Q: What is the target, and where does the binder sit?

A: The target is the large ribosomal subunit protein bL25 from Myxococcota, possibly one domain of it. A nanobody lies across several of its strands, the adjoining loops and a helix. Every structure and outcome here is computed, and none comes from an assay.

Q: These are the sequences, each numbered sequentially along its chain rather than by an antibody scheme.

Target: MEKIAIKAEVREKRGKGPARRLRAAGKLPGVVYGPGVDATPIALSPRALEAGLRTEKRRNQVFELELGETKHSVMVRDLLVHPVSRALLHVDFYVVSEDRPVHTSVPVVTKGRSRGVQRGGKLRQAIRTIDIVAAPSDIPASVVVDITNLDIGDSVYVESLELPANVKATSAPRQFVLGVEEDKRAAARAEAEAAGNGKK

Starting nanobody: QVQLQESGGGLVQAGGSLRLSCAASGSFFIIILAGWYRQAPGKEREQVAGITRFGYTNYADSVKGRFTISRDNDTVYLQMNSLKPEDTAVYYCAADLLDPESGELDFDYWGQGTQVTVSS

The two are predicted to dock like this:
């Protein structure tokens, strides 16, 4: 399992000036909590967090939070971002462990070229993420759907997804994920062309 | 200019219940981390309960199962059931507040406290 180390410090809890000094120092305020860890206010470098969130795991990245002599495996629970400047404002970290499955969402991505799309069909993907439960180390960056053999009229549902080992989908089993549909605009153009409409 | 104001304290018989409220007044802000603390005469202030923005809670062992912390956007509550004389103390609300416009986080706002007295 790849964890990204983030150094943090317990931030001062008293006085009205600490928040201004924290911002002046370029630090991101946060809180860490979870089983066995009471909510602890912290400060950390936003650069380290931003770098970790740019990995293929994105919001599912597991961090090793170094808080003085204590270390916690954590995931981002919430991230407050200023809507205009896009600056990070606050982070909630949740403590994770391999013996407690995590409920999260992962992207659904496709690979291959659909036989149905090659024949003029249109790929329709109804959901971009699925909900899963897995140990932190087992969370995949994405769920890959090979669409090579999908033809016009074929559909993929959650229950037919190929999941990595030790990963369980919690989305409804019969929920539609993607399929290949007839492209009515392409069919209409082909019909018009066969009848001699639209020539020249 | 932000003030926390506790209410709901008072005198109650052992076994009774009280509900404390903590309201934040002033500018628009987000309550990031809040808690209830108490200080009995001659003792140090201790955290009774805490709650995060998304409702993760923690409790002191002495109140587990009897006290419940909860919150809405601008108010934090402490439901105290099965009160014991040992629960007699001044109860304080504390919170970390974030101003979403400036991004400024102000730490450890405290109320003035509300007295809870539990009679035998």
């Amino acid at each position: 399992m790849e964890k990204i180390a983030i150094k943090a410090e317990v931030r001062e809890k008293r006085g009205k000036g600490p928040a201004r000094r924290l911002r002046a120092a370029g630090k991101l305020p946060g809180v860490v909590y979870g089983p066995g860890v009471d909510a602890t206010p912290i400060a950390l470098s936003p650069r380290a967090l931003e770098a970790g969130l740019r990995t293929e795991k994105r919001r599912n990245q597991v961090f090793e939070l170094e808080l003085g002599e204590t270390k916690h495996s954590v995931m981002v629970r919430d991230l407050l971002v200023h809507p205009v400047s896009r600056a990070l404002l606050h982070v909630d970290f949740y403590v994770v462990s391999e013996d407690r499955p995590v409920h999260t969402s992962v992207p659904v991505v496709t690979k291959g070229r659909s036989r149905g799309v090659q024949r003029g069909g249109k790929l329709r993907q109804a959901i971009r993420t699925i909900d899963i439960v897995a140990a932190p180390s087992d969370i995949p960056a994405s769920v890959v759907v090979d669409i090579t053999n999908l033809d016009i009229g074929d559909s993929v549902y959650v229950e037919s997804l190929e999941l990595p080992a030790n990963v369980k989908a919690t989305s409804a089993p019969r929920q539609f994920v993607l399929g290949v549909e007839e492209d009515k605009r392409a069919a209409a153009r082909a019909e018009a062309e066969a009848a001699g409409n639209g020539k020249k | 200019q932000v003030q926390l104001q506790e209410s709901g304290g008072g005198l109650v018989q052992a076994g009774g219940s009280l509900r404390l409220s903590c309201a934040a007044s002033g500018s628009f802000f987000i309550i990031i981390l809040a808690g209830w603390y108490r200080q009995a005469p001659g003792k140090e202030r201790e955290q009774v309960a805490g709650i995060t923005r998304f409702g993760y809670t923690n409790y002191a062992d002495s109140v587990k199962g009897r006290f419940t912390i909860s919150r809405d956007n601008d108010t934090v509550y402490l439901q105290m059931n099965s009160l014991k004389p040992e629960d007699t103390a001044v109860y304080y609300c504390a919170a970390d507040l974030l101003d979403p416009e400036s991004g400024e986080l102000d730490f450890d706002y405290w109320g003035q406290g509300t007295q809870v007295t539990v009679s035998s």

What happens to affinity in the first step, I to L at position 32 in the binder's CDR1?

A: Predicted affinity rises, and this design becomes the current lead. Both side chains rest against the target's H90, so the contacts do not explain the gain. Leucine branches farther from the backbone and may fit more comfortably.

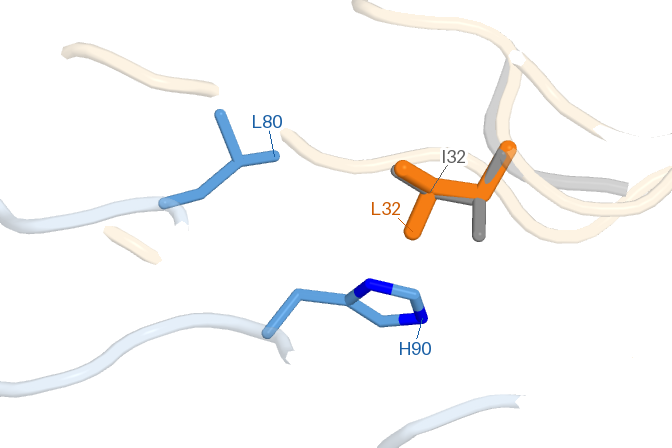
I to L at position 32 beside target L80 and H90, with the old side chain gray, the new one orange and target residues blue. The close-ups each come from a single predicted structure, whose polar contacts are dashed; only those that persist from model to model count as bonds in the text.

Q: Do L to I at position 98 and D to E at position 106, both in CDR3, undermine the current lead?

A: No, the pair is predicted to keep pace, and the lead stays. I98 keeps the contact with target L89 and adds L80. Binder D106 only grazes target A19, and the longer glutamate finds no lasting partner.

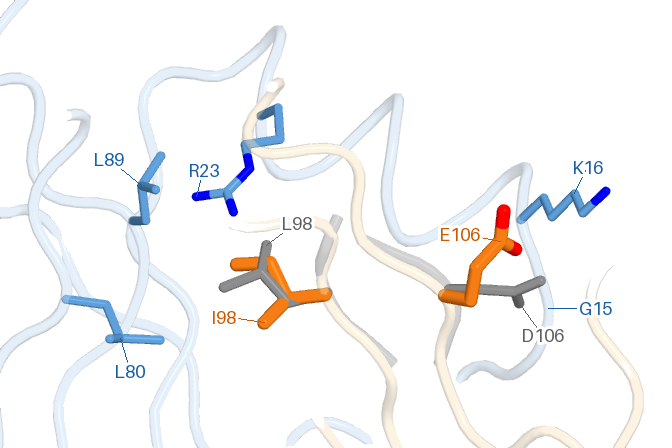
L to I at position 98 and D to E at position 106, with target G15, K16, R23, L80 and L89.

Q: True or false: N to Y at position 58, in CDR2, costs some binding.

A: False; predicted binding is retained, and the lead stands. Either residue lies against target D38. Elsewhere, the binder gains contacts with target V31, A39 and L80, while its Y56 loses a hydrogen bond to the backbone of target G34. These shifts may cancel.

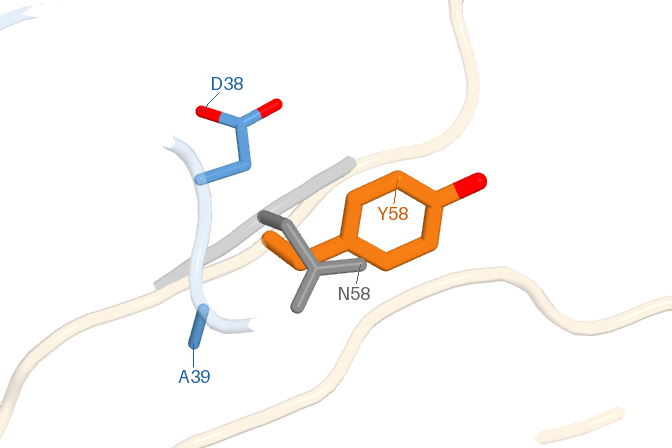
N to Y at position 58 near target D38 and A39, with the old binder laid onto the new pose.

Q: How does L to V at position 105, in CDR3, compare with the current lead?

A: It probably matches the lead and is not kept. Leucine sits against target P29, whereas the shorter valine only brushes R20, R21 and L89. Binder F107 picks up target R20, which may compensate.

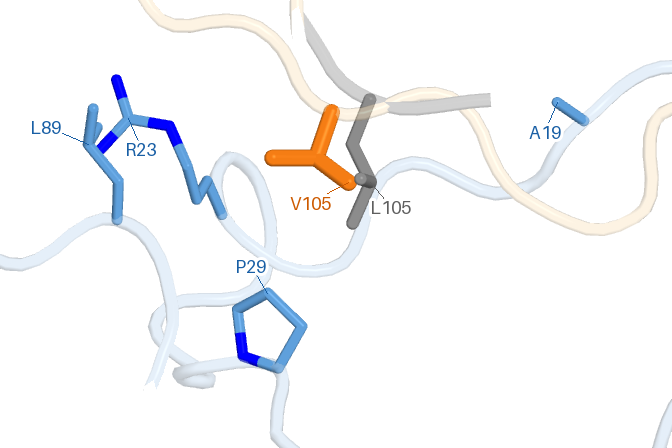
L to V at position 105, with target A19, R23, P29 and L89.

Q: Does D to L at position 96, in CDR3, enhance binding?

A: No, it sharply reduces predicted binding and is dropped. Aspartate forms a salt bridge with target R11, while leucine hardly reaches R11 or H90. Leaving the arginine without its negative partner is the likely cost.

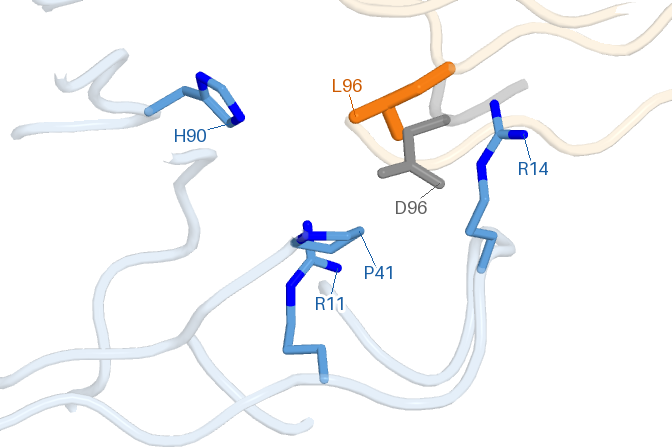
D to L at position 96, with target R11, R14, P41 and H90.

Q: What happens to affinity with Y to Q at position 56, in CDR2, plus L to M at position 98?

A: Predicted affinity falls, so neither is kept. Tyrosine lies against target Y33, G34 and Y94 and hydrogen bonds to the G34 backbone. Glutamine keeps that bond and adds one to the V37 backbone, but loses Y94. M98 touches target L80 as well as L89. Losing the aromatic ring may matter, though the two replacements cannot be judged separately.

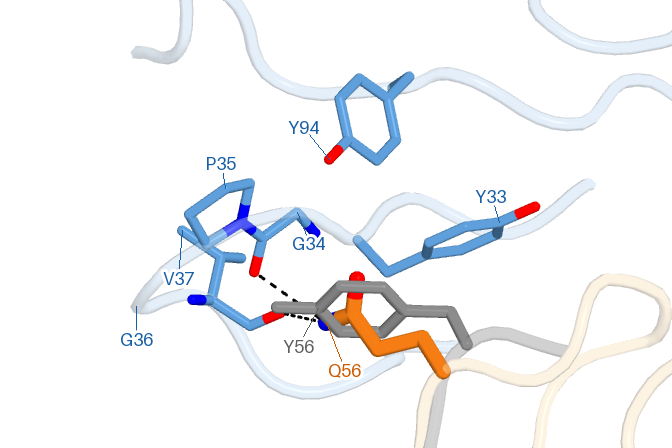
Y to Q at position 56, with target Y33, the G34 to V37 loop and Y94.

Q: Do F to H at position 54, in CDR2, and L to F at position 98 undermine the current lead?

A: No, they are predicted to build on it, and both go into the new lead. F54 simply rests on target D78, while histidine also hydrogen bonds to it and touches R77. A polar ring plausibly suits that charged patch. F98 spans the target's hydrophobic L80 and L89. Elsewhere, binder L105 leaves target P29 for H90 and makes a backbone hydrogen bond with A19, and binder D106 meets target P18. Neither replacement can take the credit alone.

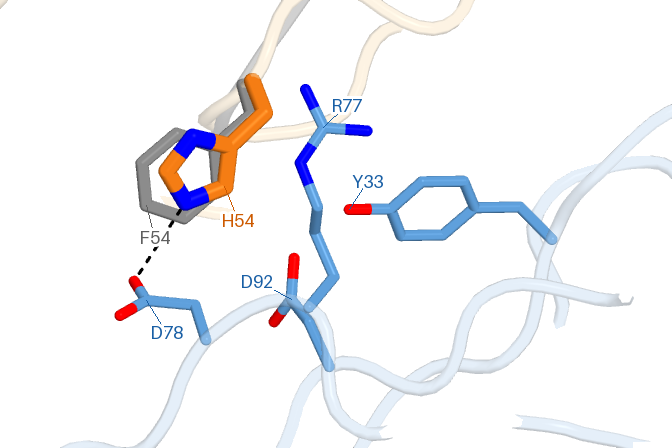
F to H at position 54, with target Y33, R77, D78 and D92.

Q: True or false: F to L at position 107, in CDR3, costs some binding.

A: False; it gains predicted binding and becomes the current lead. Phenylalanine touches target R11, A19, L22 and P29, with a backbone hydrogen bond to G17. Leucine keeps only A19 and P29. Binder D106 loses target P18, while binder N58 gains a hydrogen bond to the backbone of target A39. The contacts leave the gain largely unexplained; a smaller hydrophobic group may let the binder settle better.

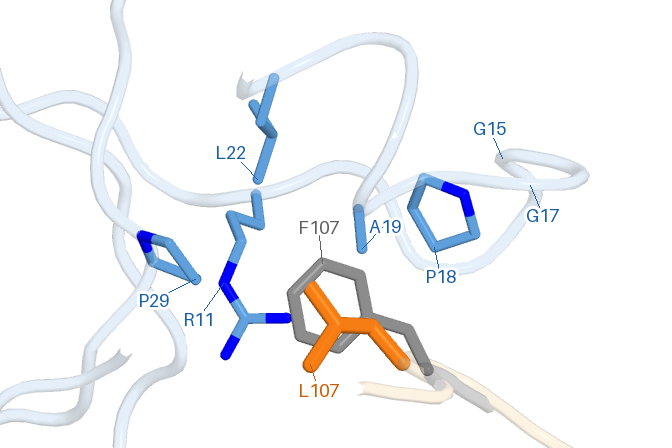
F to L at position 107, with target R11, G15, G17, P18, A19, L22 and P29.

Q: How do G to N at position 103 and D to Q at position 108, both in CDR3, compare with the current lead?

A: Together they probably match it, and neither is carried forward. Glycine skims target H82 and L89, whereas asparagine settles against H82 and P83. Q108 keeps aspartate's contact with target K13 and adds a hydrogen bond to the E12 backbone. Losing a negative charge beside this basic loop may offset the added contacts.

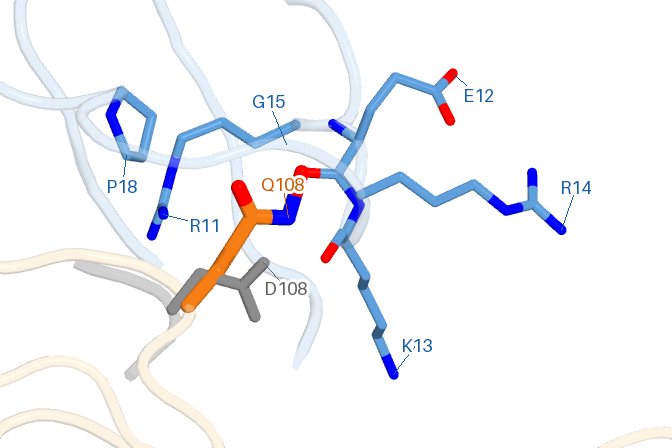
D to Q at position 108, with the target's R11 to G15 stretch and P18.

Q: Does Y to H at position 56 enhance binding?

A: No, predicted binding is essentially unaltered, so tyrosine stays. Histidine loses target Y94 but still lies on Y33 and G34, and hydrogen bonds to the backbones of G34 and V37. Binder N58 loses its bond to target A39. A smaller ring that donates hydrogen bonds seems adequate.

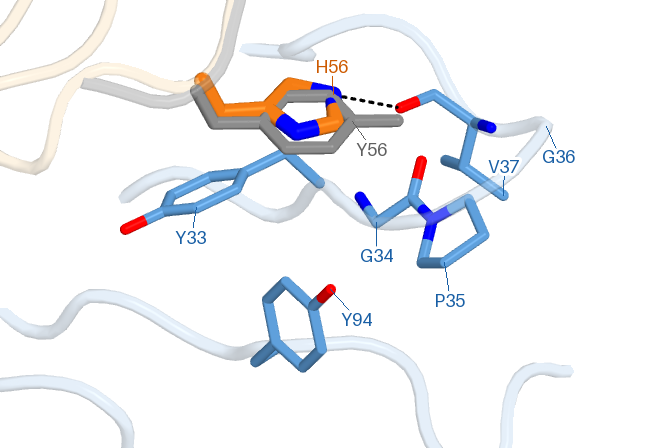
Y to H at position 56, with target Y33, the G34 to V37 loop and Y94.

Q: What happens to affinity with Y to M at position 56?

A: Predicted affinity falls steeply, and the lead is unchanged. Methionine touches target Y33 and G34 but loses Y94 and the G34 hydrogen bond. Binder N58 again loses its bond to target A39. Histidine tolerates the Y94 and A39 losses, so the likelier problem is having neither a ring nor a hydrogen bond donor.

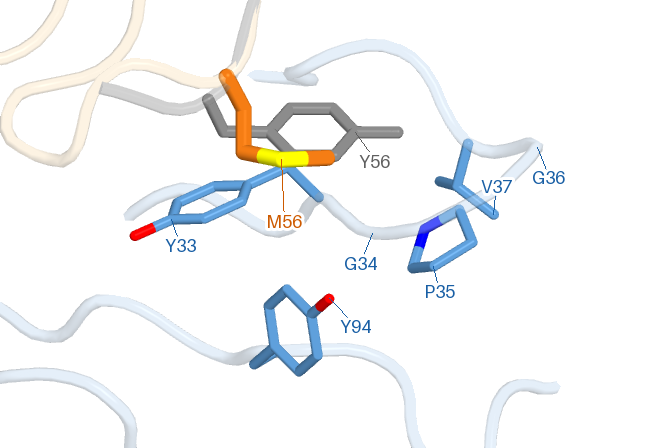
Y to M at position 56, with target Y33, the G34 to V37 loop and Y94.

Q: Does T to I at position 52, in CDR2, undermine the current lead?

A: Yes, it is predicted to undermine it badly, so threonine stays. Isoleucine adds target V31 to the existing Y33 contact, and binder W110 reaches target K13. However, binder L32, H54 and F98 lose target L80, R77 and L89, respectively. The extra bulk may wedge other parts of the interface apart.

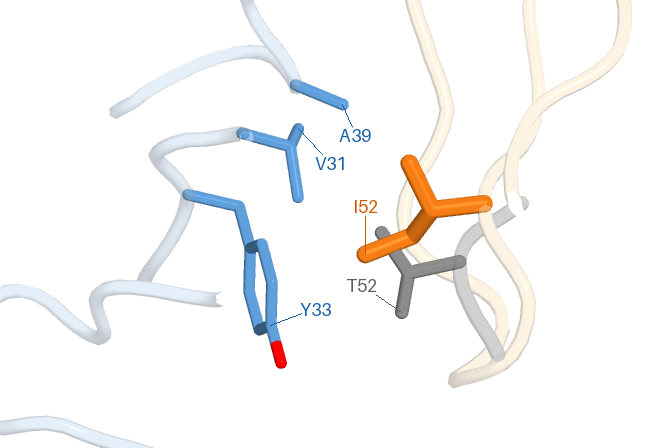
T to I at position 52, with target V31, Y33 and A39.

Q: True or false: L to I at position 105 costs some binding.

A: False; predicted binding is retained, and the lead keeps its leucine. In this lead L105 lies against target L89, as does isoleucine. Binder D96 and D108 gain salt bridges with target K13, and binder L107 touches target R11, with no clear benefit. Such exposed salt bridges may add little because water competes for the charges.

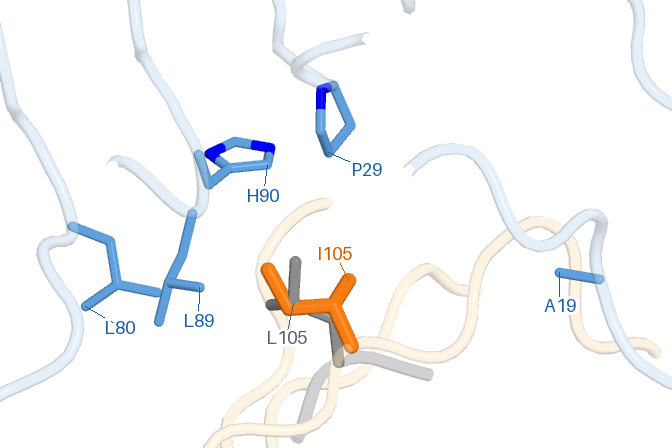
L to I at position 105, with target A19, P29, L80, L89 and H90.

Q: How does L to I at position 32 compare with the current lead?

A: It probably underperforms by a wide margin, so leucine stays. Both residues touch target L80 and H90. Binder W110 gains target K13, and binder N58 loses its bond to target A39, a loss tolerated earlier. The contacts explain little, but this reversal agrees with the first step and suggests that side chain shape matters here.

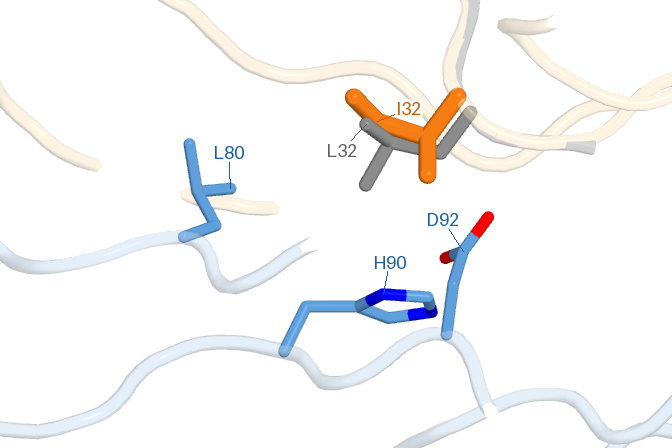
L to I at position 32, with target L80, H90 and D92.

Q: Does L to F at position 105 enhance binding?

A: No, it reduces predicted binding and is set aside. The ring gives up target L89 for P29 and H90. Since valine and isoleucine are tolerated in their respective steps, phenylalanine may be too bulky.

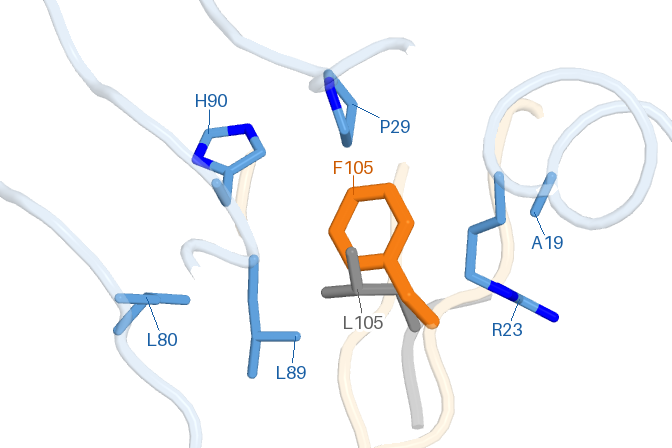
L to F at position 105, with target A19, R23, P29, L80, L89 and H90.

Q: What happens to affinity with L to N at position 33, in CDR1, plus N to H at position 58?

A: Predicted affinity drops sharply, and neither is kept. L33 nestles against target V31 and P41, while asparagine only grazes V31, H90 and D92. H58 touches target D38 and A39 but lacks the hydrogen bond to A39. Binder L32 also loses target L80 and H90, and binder D96 loses its salt bridge with target R11. A polar group on a hydrophobic patch is a plausible cause, but it is not tested alone.

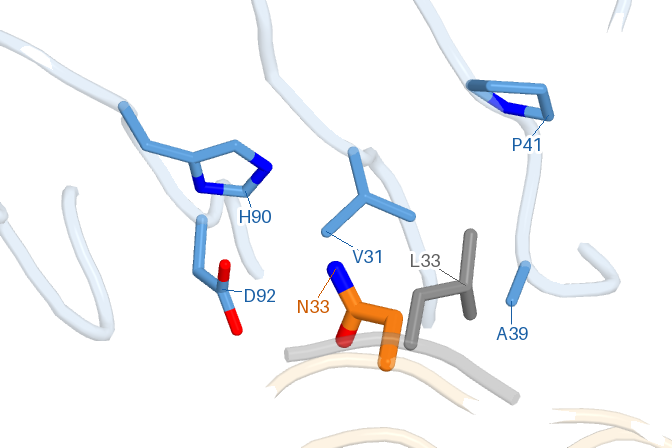
L to N at position 33, with target V31, A39, P41, H90 and D92.

Q: Which design is best overall?

A: The lead from the eighth step, carrying I to L at position 32, F to H at position 54, L to F at position 98 and F to L at position 107. It is predicted to bind far better than the start, with moderate confidence in the modelled interface.

Final nanobody: QVQLQESGGGLVQAGGSLRLSCAASGSFFIILLAGWYRQAPGKEREQVAGITRHGYTNYADSVKGRFTISRDNDTVYLQMNSLKPEDTAVYYCAADLFDPESGELDLDYWGQGTQVTVSS

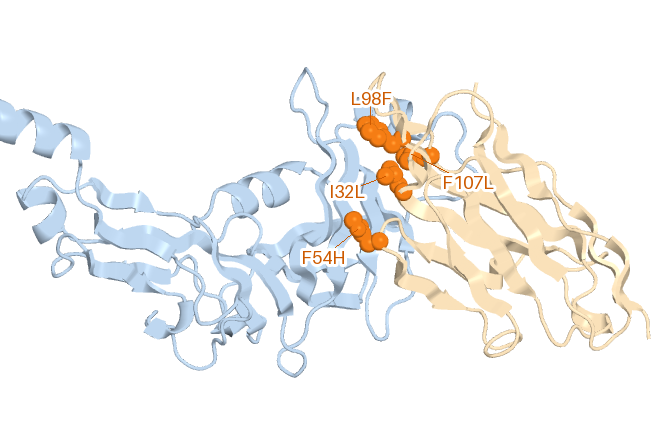
The final complex, with the target pale blue, the binder pale orange and side chains that differ from the start as orange spheres.

Q: What does this target want from a binder?

A: The predictions favor well-fitted hydrophobic side chains over the strands and beside the helix: leucine at binder position 32 against target L80 and H90, leucine at 107 against A19 and P29, and probably leucine at 33 against V31 and P41. Position 105 does best with an aliphatic residue.

They also favor an acid at binder position 96 for target R11, a small residue at 52 beside Y33, and a hydrogen-bonding ring at 56 for Y33 and the G34 backbone. Binder H54 at target D78 and binder F98 over target L80 and L89 are supported only as a pair. Binder R53 holds a salt bridge to D78, though it is never varied.

The modelled results argue against isoleucine at binder positions 32 or 52, methionine at 56, leucine at 96 and phenylalanine at 105 or 107. Added contacts alone are a poor guide to predicted binding on this surface.